How does a small antibody domain grip a stretch of helices where charged side chains surround small nonpolar patches and a tyrosine ring? It has to cover the greasy surfaces without leaving nearby charges stranded away from water or a partner. That is the problem posed by our target, a ferritin-like domain-containing protein from Methylorubrum.

The target sequence: MSAPGSLKDVYLDEMKDLWSANDQMTRAVQQLSDQASEPKLKQMLQDAVGGIGKHTDILKSLIEENGGTTSPEHCKGMEGLVTEALKHGIKEAPSDGRLRDVQIIAQYQRMSHYGLAGFGSAAAYAKALGKTDQESKLKTAVSEIYKGDEFASRLAESVERAAA

The starting binder, a nanobody: EVQLVESGGGLVQPGGSLRLSCAASGRTFSIIATGWFRQAPGQEREFVALILSDVDFTDYSDSAKGRFTISRDNAKNTVYLQMNSLKPEDTGVYFCAALVSGRNPRHYWGQGTQVTVSS

Predicted complex (target, then binder):
């Protein structure tokens, strides 16, 4: 891929990167869900898979609306985050279920923060390009990610207290 | 590693205005987003507004849109919530929450500031 020549190209590239990131995150989060011990954590991760899918559908739709090809660009940033998530949440995870859950939540949140920043940037680009309806859809995704991450923080505090 | 102190709450009549502040200290470089939440007695804490640290992004709950404005002053490590056209249903304890990125990501909360809107 050549360097982008316009803000529209930057916007398209960001959304394609996020599409790849979301696909990778979905697979990782499903695996972490299988390993989670607390029912609330398992449910949160399962709900997150659905939310990530919803956000991916928005990305695909917006890419097409802007005349871009509907093929993702491989996201090396999320690849690194997924590698760490599977390492700490599965391969090298504590045998104790509550300690494992602490690790799983932290890894989920690191991946979630990648999306928060990416969708936030995409929304800012849409705003700068005057694409008000597209900006609105991307803002909704950012807010949903933020609220889900806040729930994860509260759950992490609860699990940590129980494990202490 | 991040401490938050809210201020600016008080008693105000319907239609009045208040400006809340959320001052952050400690490892403030790690903050990637700051939100305001509120909680009325007997109710769950509800989202009010969100601002991202690194990009031009704000968003609001339906009840806040058009009346409240979230902003930040990076030099002061402070996030503000300007609340105009206040209504009795805005009464509650207002909390800021900073989302910290890094190895152990968390939301950090302040102690809250009371906002009371009554005639």
């Amino acid at each position: 891929m050549s360097a982008p020549g316009s803000l529209k190209d930057v916007y398209l590239d960001e959304m394609k990167d996020l599409w790849s990131a979301n696909d990778q995150m979905t697979r990782a989060v499903q695996q972490l869900s299988d390993q989670a011990s607390e029912p609330k954590l398992k449910q949160m991760l399962q709900d997150a898979v659905g939310g990530i899918g919803k956000h991916t559908d928005i990305l695909k739709s917006l890419i097409e609306e802007n005349g871009g090809t509907t093929s993702p660009e491989h996201c090396k940033g999320m690849e690194g985050l997924v590698t760490e998530a599977l390492k700490h949440g599965i391969k090298e995870a504590p045998s104790d279920g509550r300690l494992r859950d602490v690790q799983i939540i932290a890894q989920y949140q690191r991946m979630s923060h990648y999306g928060l920043a990416g969708f936030g940037s995409a929304a800012a680009y849409a705003k700068a390009l005057g694409k008000t309806d597209q900006e609105s859809k991307l803002k909704t995704a950012v807010s949903e990610i933020y609220k889900g991450d806040e729930f994860a923080s509260r759950l992490a505090e609860s699990v940590e207290r129980a494990a202490a | 590693e991040v401490q938050l102190v809210e201020s600016g709450g008080g008693l105000v009549q319907p239609g009045g205005s208040l400006r809340l502040s959320c001052a952050a200290s400690g490892r403030t470089f790690s903050i990637i987003a700051t939100g305001w939440f509120r909680q009325a007695p007997g109710q769950e804490r509800e989202f009010v507004a969100l601002i991202l640290s690194d990009v031009d992004f704000t968003d609001y709950s339906d009840s806040a849109k058009g009346r409240f404005t979230i902003s930040r002053d990076n030099a002061k490590n402070t996030v503000y919530l300007q609340m105009n056209s206040l209504k009795p249903e805005d009464t509650g304890v207002y909390f800021c929450a900073a989302l910290v990125s890094g190895r152990n990501p968390r939301h950090y909360w302040g102690q809250g500031t009371q906002v009371t809107v009554s005639s």

Every structure and binding outcome here is a computer prediction, not a measurement. Residues are numbered sequentially along each chain, not by an antibody scheme. All edits are to the nanobody, whose binding loops are CDR1, CDR2 and CDR3, and each design is compared with the parent sequence, the best so far.

## Design 1

Q: Ala97 hydrogen-bonds through its backbone to target Tyr146, while Pro105 rests against target Ala106, Gln109, Arg110 and His113. What does Ala97→Trp + Pro105→Val do in CDR3?

A: It scores far below the parent sequence, with no reliable binding geometry. Tryptophan may crowd the space near Tyr146, or losing proline's rigid ring may loosen the loop.

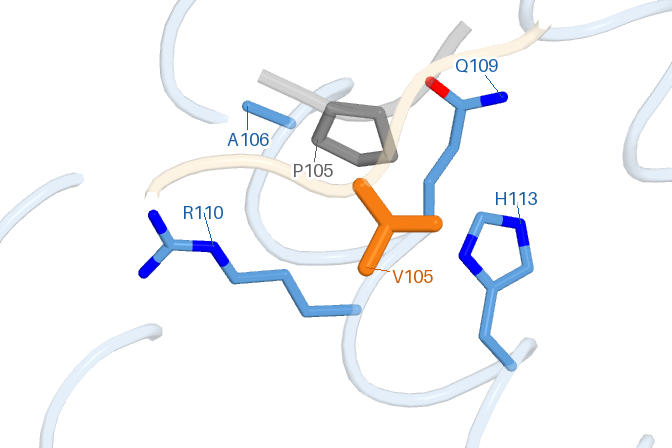
Pro105→Val beside target Ala106, Gln109, Arg110 and His113, with the old side chain gray, the new one orange and target residues blue. Throughout, dashed lines are the polar contacts of just the one model drawn; the description keeps to bonds found in a majority of the models.

## Design 2

Q: Thr58 makes a backbone hydrogen bond to target Lys139. His107 lies against target Tyr146, Asp149 and Glu150 and hydrogen-bonds to Ser153. How does Thr58→Gln + His107→Ser fare?

A: Predicted binding is much weaker, and the nanobody's placement is uncertain. A backbone bond can survive a side-chain swap, so the lost histidine ring is the likelier cause.

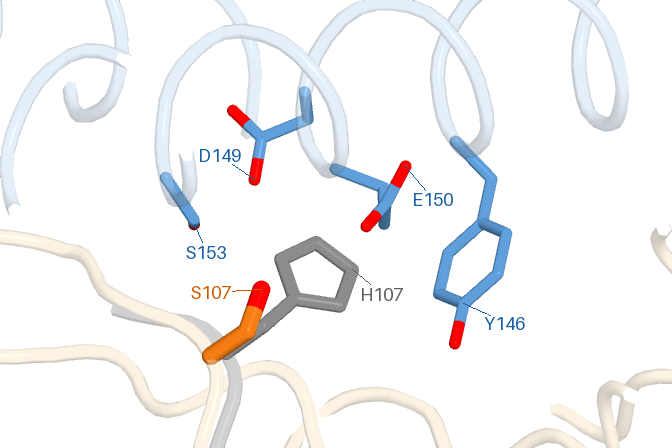
His107→Ser, overlaid on the parent's pose, with target Tyr146, Asp149, Glu150 and Ser153.

## Design 3

Q: In CDR2, Leu52 touches target Leu116, Gly120 and Val142, and Asp56 forms a salt bridge with target Lys127. What about Leu52→Gln + Asp56→Lys?

A: It underperforms badly in silico and yields no trustworthy complex. Both edits are plausible causes: glutamine brings a polar amide to a nonpolar patch, and lysine would face another positive charge.

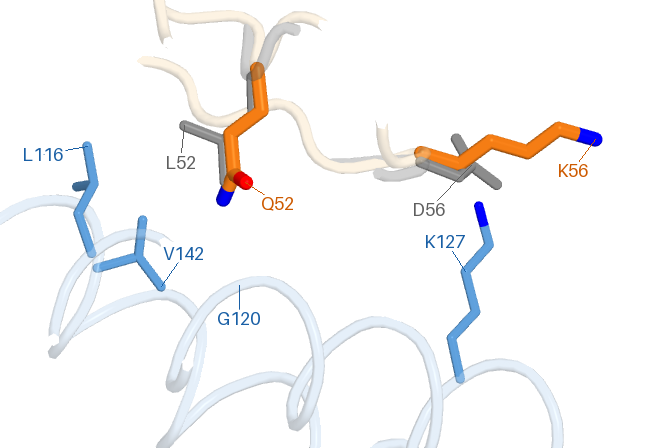
Leu52→Gln + Asp56→Lys, overlaid on the parent's pose, with target Leu116, Gly120, Lys127 and Val142.

## Design 4

Q: Ser101 only grazes target His113, whereas His107 sits against target Tyr146, Asp149, Glu150 and Ser153. What follows from Ser101→Leu + His107→Asp?

A: The design scores far lower, and its contacts cannot be read reliably. Aspartate at 107 would probably be repelled by the two target carboxylates, though the leucine may contribute.

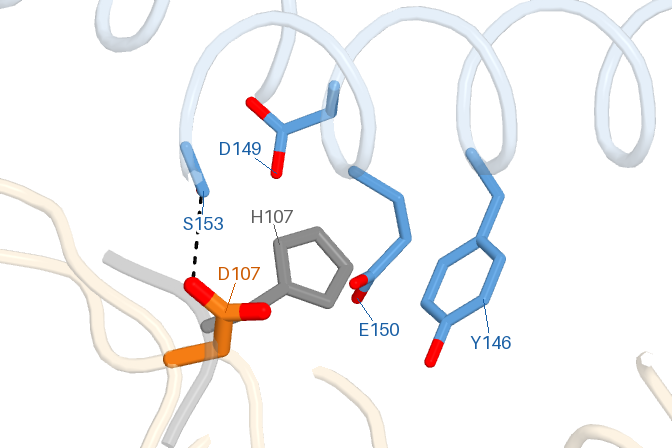
His107→Asp with target Tyr146, Asp149, Glu150 and Ser153.

## Design 5

Q: Arg103 just brushes target Arg110, and His107 hydrogen-bonds to target Ser153. How does Arg103→Met + His107→Tyr compare?

A: Predicted binding is far weaker, with no settled arrangement. Tyrosine keeps a ring at 107, but it is longer and lacks histidine's nitrogens, so it may not fit the same polar niche.

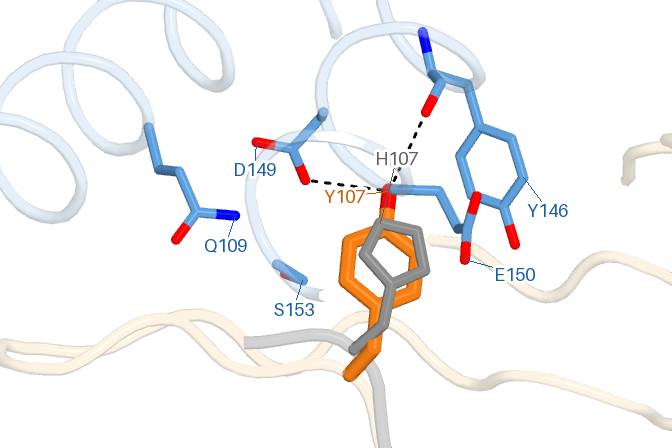
His107→Tyr among target Gln109, Tyr146, Asp149, Glu150 and Ser153.

## Design 6

Q: Phe57 nestles against target Ala123, Lys139 and Val142, while Ser101 hardly reaches target His113. What happens with Phe57→Tyr + Ser101→Phe?

A: The pair scores far below the parent sequence and cannot be placed with confidence. The added hydroxyl might be buried without a partner, or a ring at 101 might be too bulky.

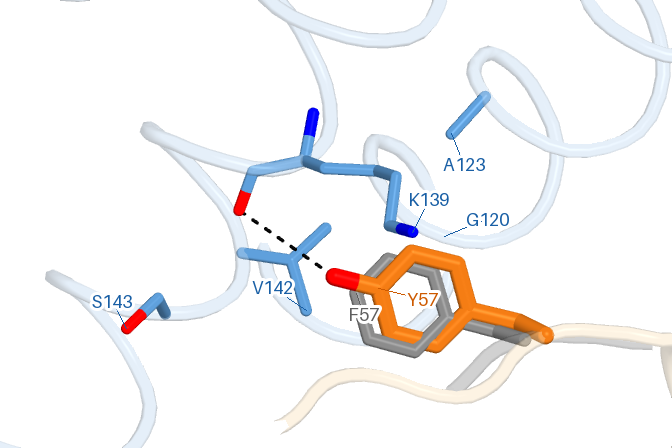
Phe57→Tyr with target Gly120, Ala123, Lys139, Val142 and Ser143.

## Design 7

Q: Phe57 covers the target patch around Val142, and Pro105 the stretch from target Ala106 to His113. Where does Phe57→Leu + Pro105→Thr land?

A: Far below the parent sequence in silico, without a dependable structure. Leucine is hydrophobic but cannot reproduce a flat ring, and threonine lacks proline's backbone constraint, so shape may matter at either site.

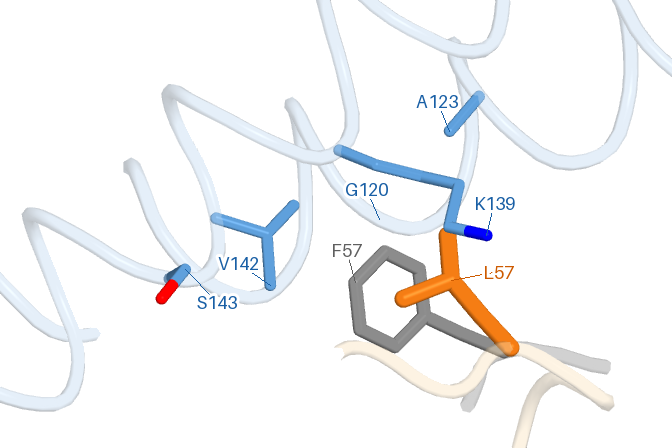
Phe57→Leu with target Gly120, Ala123, Lys139, Val142 and Ser143.

## Design 8

Q: Ser101 skims target His113, while Arg106 touches target Ala156 and pairs with target Glu160. What comes of Ser101→Gln + Arg106→Tyr?

A: Predicted binding is much weaker, and no clear binding mode emerges. Neutral tyrosine cannot replace arginine's salt bridge, a likely cost, although the glutamine's share is unknown.

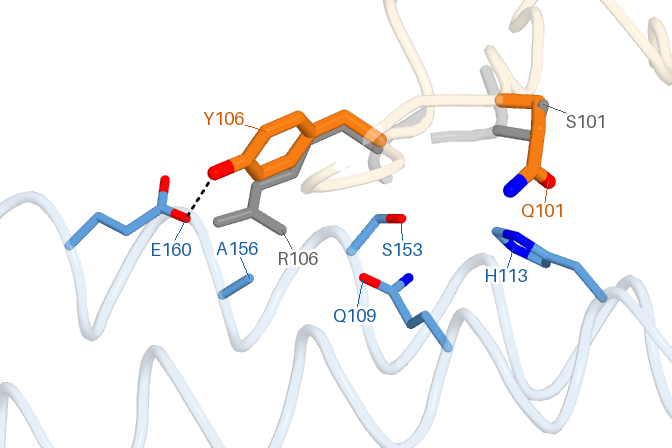
Ser101→Gln + Arg106→Tyr with target Gln109, His113, Ser153, Ala156 and Glu160.

## Design 9

Q: Leu52 meets target Leu116, Gly120 and Val142, and Arg106 bridges to target Glu160. How about Leu52→Phe + Arg106→Pro?

A: This design underperforms heavily in silico, leaving its contacts unresolved. Proline removes the charge and restricts the backbone, while phenylalanine may overfill the space that leucine occupies.

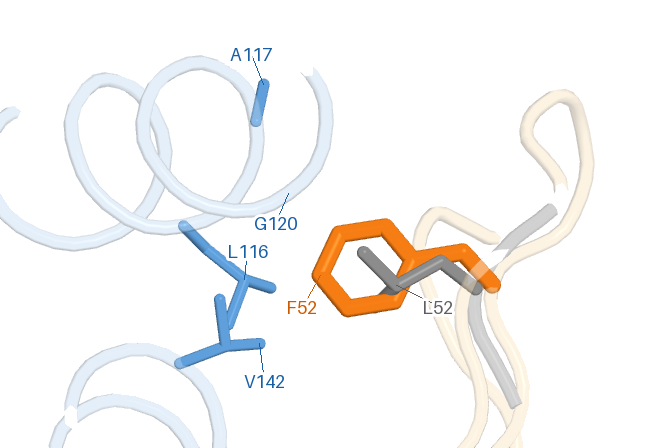
Leu52→Phe, overlaid on the parent's pose, with target Leu116, Ala117, Gly120 and Val142.

## Design 10

Q: Gly35 and Leu50 both engage target Tyr146, by a backbone hydrogen bond and by packing, respectively. What does Gly35→Tyr + Leu50→Ile do?

A: It scores far lower, with no credible docked structure. Having no side chain, glycine probably leaves room for the target's ring, and a tyrosine on the binder would compete for that space.

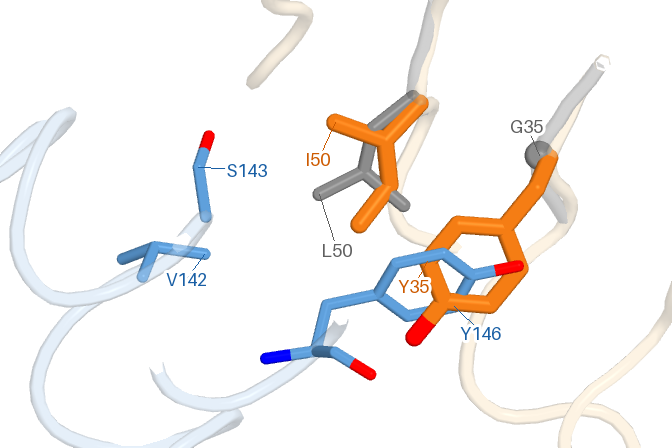
Gly35→Tyr + Leu50→Ile, overlaid on the parent's pose, with target Val142, Ser143 and Tyr146.

## Design 11

Q: Thr58 bonds through its backbone to target Lys139, and Pro105 contacts target Ala106, Gln109, Arg110 and His113. How does Thr58→Gln + Pro105→Glu fare?

A: It scores below the parent sequence. Gln58 keeps the backbone bond. Glu105 touches Arg110 and hydrogen-bonds to His113, and binder His107 gains a hydrogen bond to target Tyr146. However, position 105 loses Ala106 and Gln109, which suggests that the new polar contacts do not repay the loss of proline's fit and rigidity.

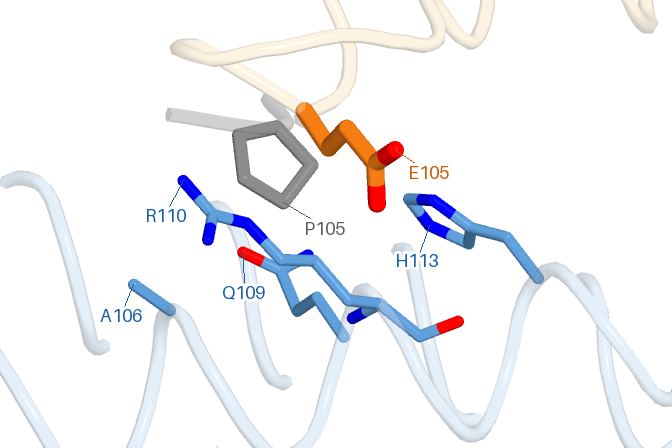
Pro105→Glu with target Ala106, Gln109, Arg110 and His113.

## Design 12

Q: Next to Thr58 and its backbone bond to target Lys139, Asp59 leans on the same lysine and hydrogen-bonds to target Ser143. What about Thr58→Asn + Asp59→Glu?

A: It outperforms the parent sequence in silico, and both edits carry forward. Asn58 retains the backbone bond, while Glu59 trades the Ser143 bond for a salt bridge with Lys139. Glutamate's extra methylene probably brings its charge within reach, though the two edits are not tested separately.

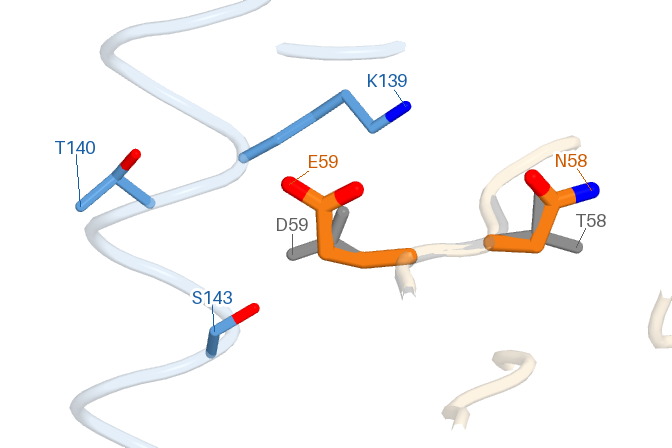
Thr58→Asn + Asp59→Glu with target Lys139, Thr140 and Ser143.

## Design 13

Q: In the new parent sequence, Val55 lies on target Gly120 and Ser121, and Ser101 still grazes target His113. What happens with Val55→Pro + Ser101→Leu?

A: Predicted binding is far weaker, and the complex is poorly defined. Proline may distort CDR2, but Leu101 also appears in design 4 and could be harmful itself.

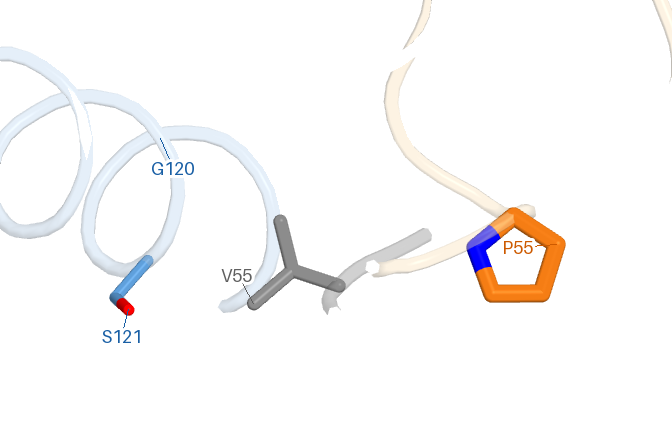
Val55→Pro, overlaid on the parent's pose, with target Gly120 and Ser121.

## Design 14

Q: Ser101 and Asn104 make only glancing contact with target His113 and Ala106, respectively. How does Ser101→Asp + Asn104→Tyr compare?

A: Predicted binding is stronger, and this becomes the parent sequence. Asp101 sits against His113 and hydrogen-bonds to it. Tyr104 spreads over target Val102, Gln103 and Ala106, with a hydrogen bond to Gln103. A short hydrogen-bond acceptor suits histidine, and a broad ring can cover a helix face, so either edit or both may explain the gain.

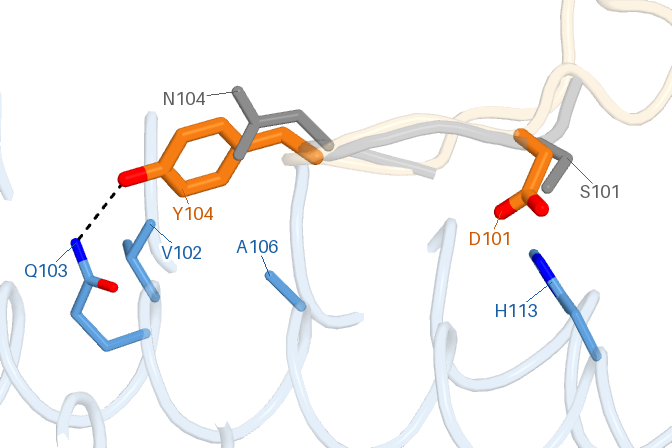
Ser101→Asp + Asn104→Tyr with target Val102, Gln103, Ala106 and His113.

## Design 15

Q: Glu59 pairs with target Lys139, while Arg106 now lies along target Glu157 and still pairs with Glu160. What follows from Glu59→Ser + Arg106→Met?

A: The design scores far below the parent sequence, with no reliable placement. Neither neutral replacement can form a salt bridge, so the likely cost is lost charge pairing in two separate loops.

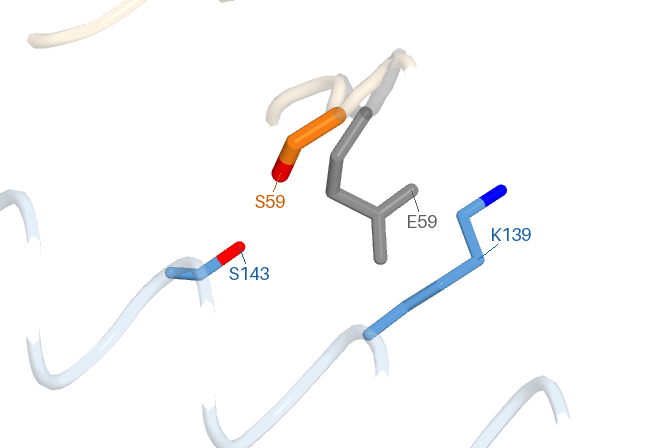
Glu59→Ser, overlaid on the parent's pose, with target Lys139 and Ser143.

## Design 16

Q: Leu50 presses on target Tyr146, and Asn58 holds the backbone bond to target Lys139. Where does Leu50→Ile + Asn58→Leu land?

A: It underperforms in silico. Both contacts persist, and binder His107 even gains a hydrogen bond to target Asp149, so the contacts do not explain the decline.

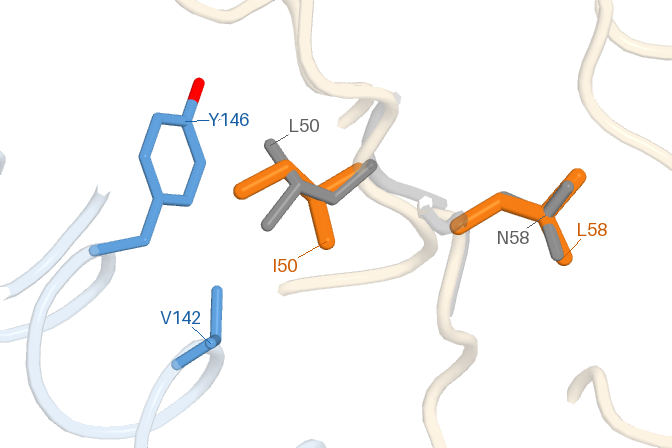
Leu50→Ile + Asn58→Leu with target Val142 and Tyr146.

## Design 17

Q: Leu99 rests against target His113 and Asp149, and Gly102 scarcely meets target Arg110. What does Leu99→His + Gly102→Lys do?

A: Predicted binding is much weaker, with no convincing bound structure. Polar histidine may fit poorly in leucine's place, while lysine would reduce the loop's flexibility and add positive charge near Arg110.

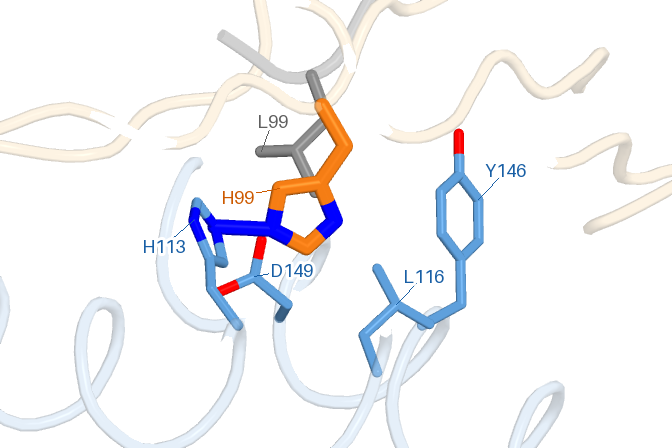
Leu99→His with target His113, Leu116, Tyr146 and Asp149.

## What this target wants

The best overall is design 14, carrying Thr58→Asn + Asp59→Glu + Ser101→Asp + Asn104→Tyr. It scores far above the starting nanobody, and its interface is predicted with moderate confidence.

Its sequence: EVQLVESGGGLVQPGGSLRLSCAASGRTFSIIATGWFRQAPGQEREFVALILSDVDFNEYSDSAKGRFTISRDNAKNTVYLQMNSLKPEDTGVYFCAALVDGRYPRHYWGQGTQVTVSS

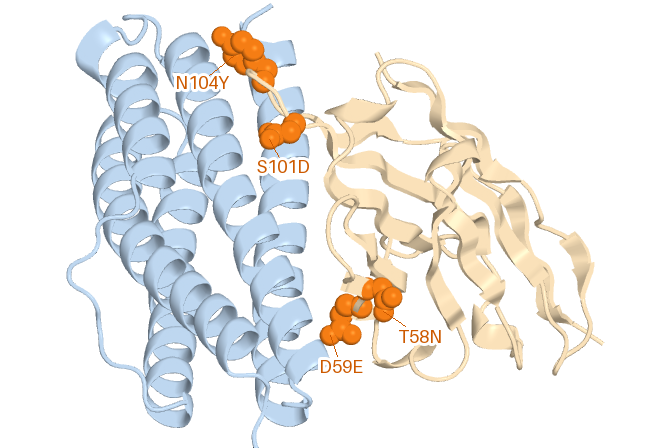
The final complex, with the target pale blue, the binder pale orange and the side chains that differ from the start as orange spheres.

The predictions favor a nonpolar cradle for target Tyr146, built from binder Ala33, Phe37, Phe47 and Leu50, with small residues kept at 35 and 97. Binder Leu52, Val55 and Phe57 cover the neighboring patch. In CDR3, they favor aliphatic Leu99, rigid Pro105 and the compact polar ring of His107.

Around that core, they favor matched charges: binder Asp56 with target Lys127, binder Glu59 with target Lys139, and binder Arg106 with target Glu160. The gains come with a longer acid at 59 alongside Asn58, and with a short acid at 101 and a hydrogen-bonding aromatic at 104, two positions that start out almost idle.

Because every design changes two residues, lessons about single positions remain inferences. Still, the predictions argue against crowding target Tyr146, reshaping the snug hydrophobic contacts or making them polar, replacing binder Pro105 or His107, and removing or reversing a paired charge.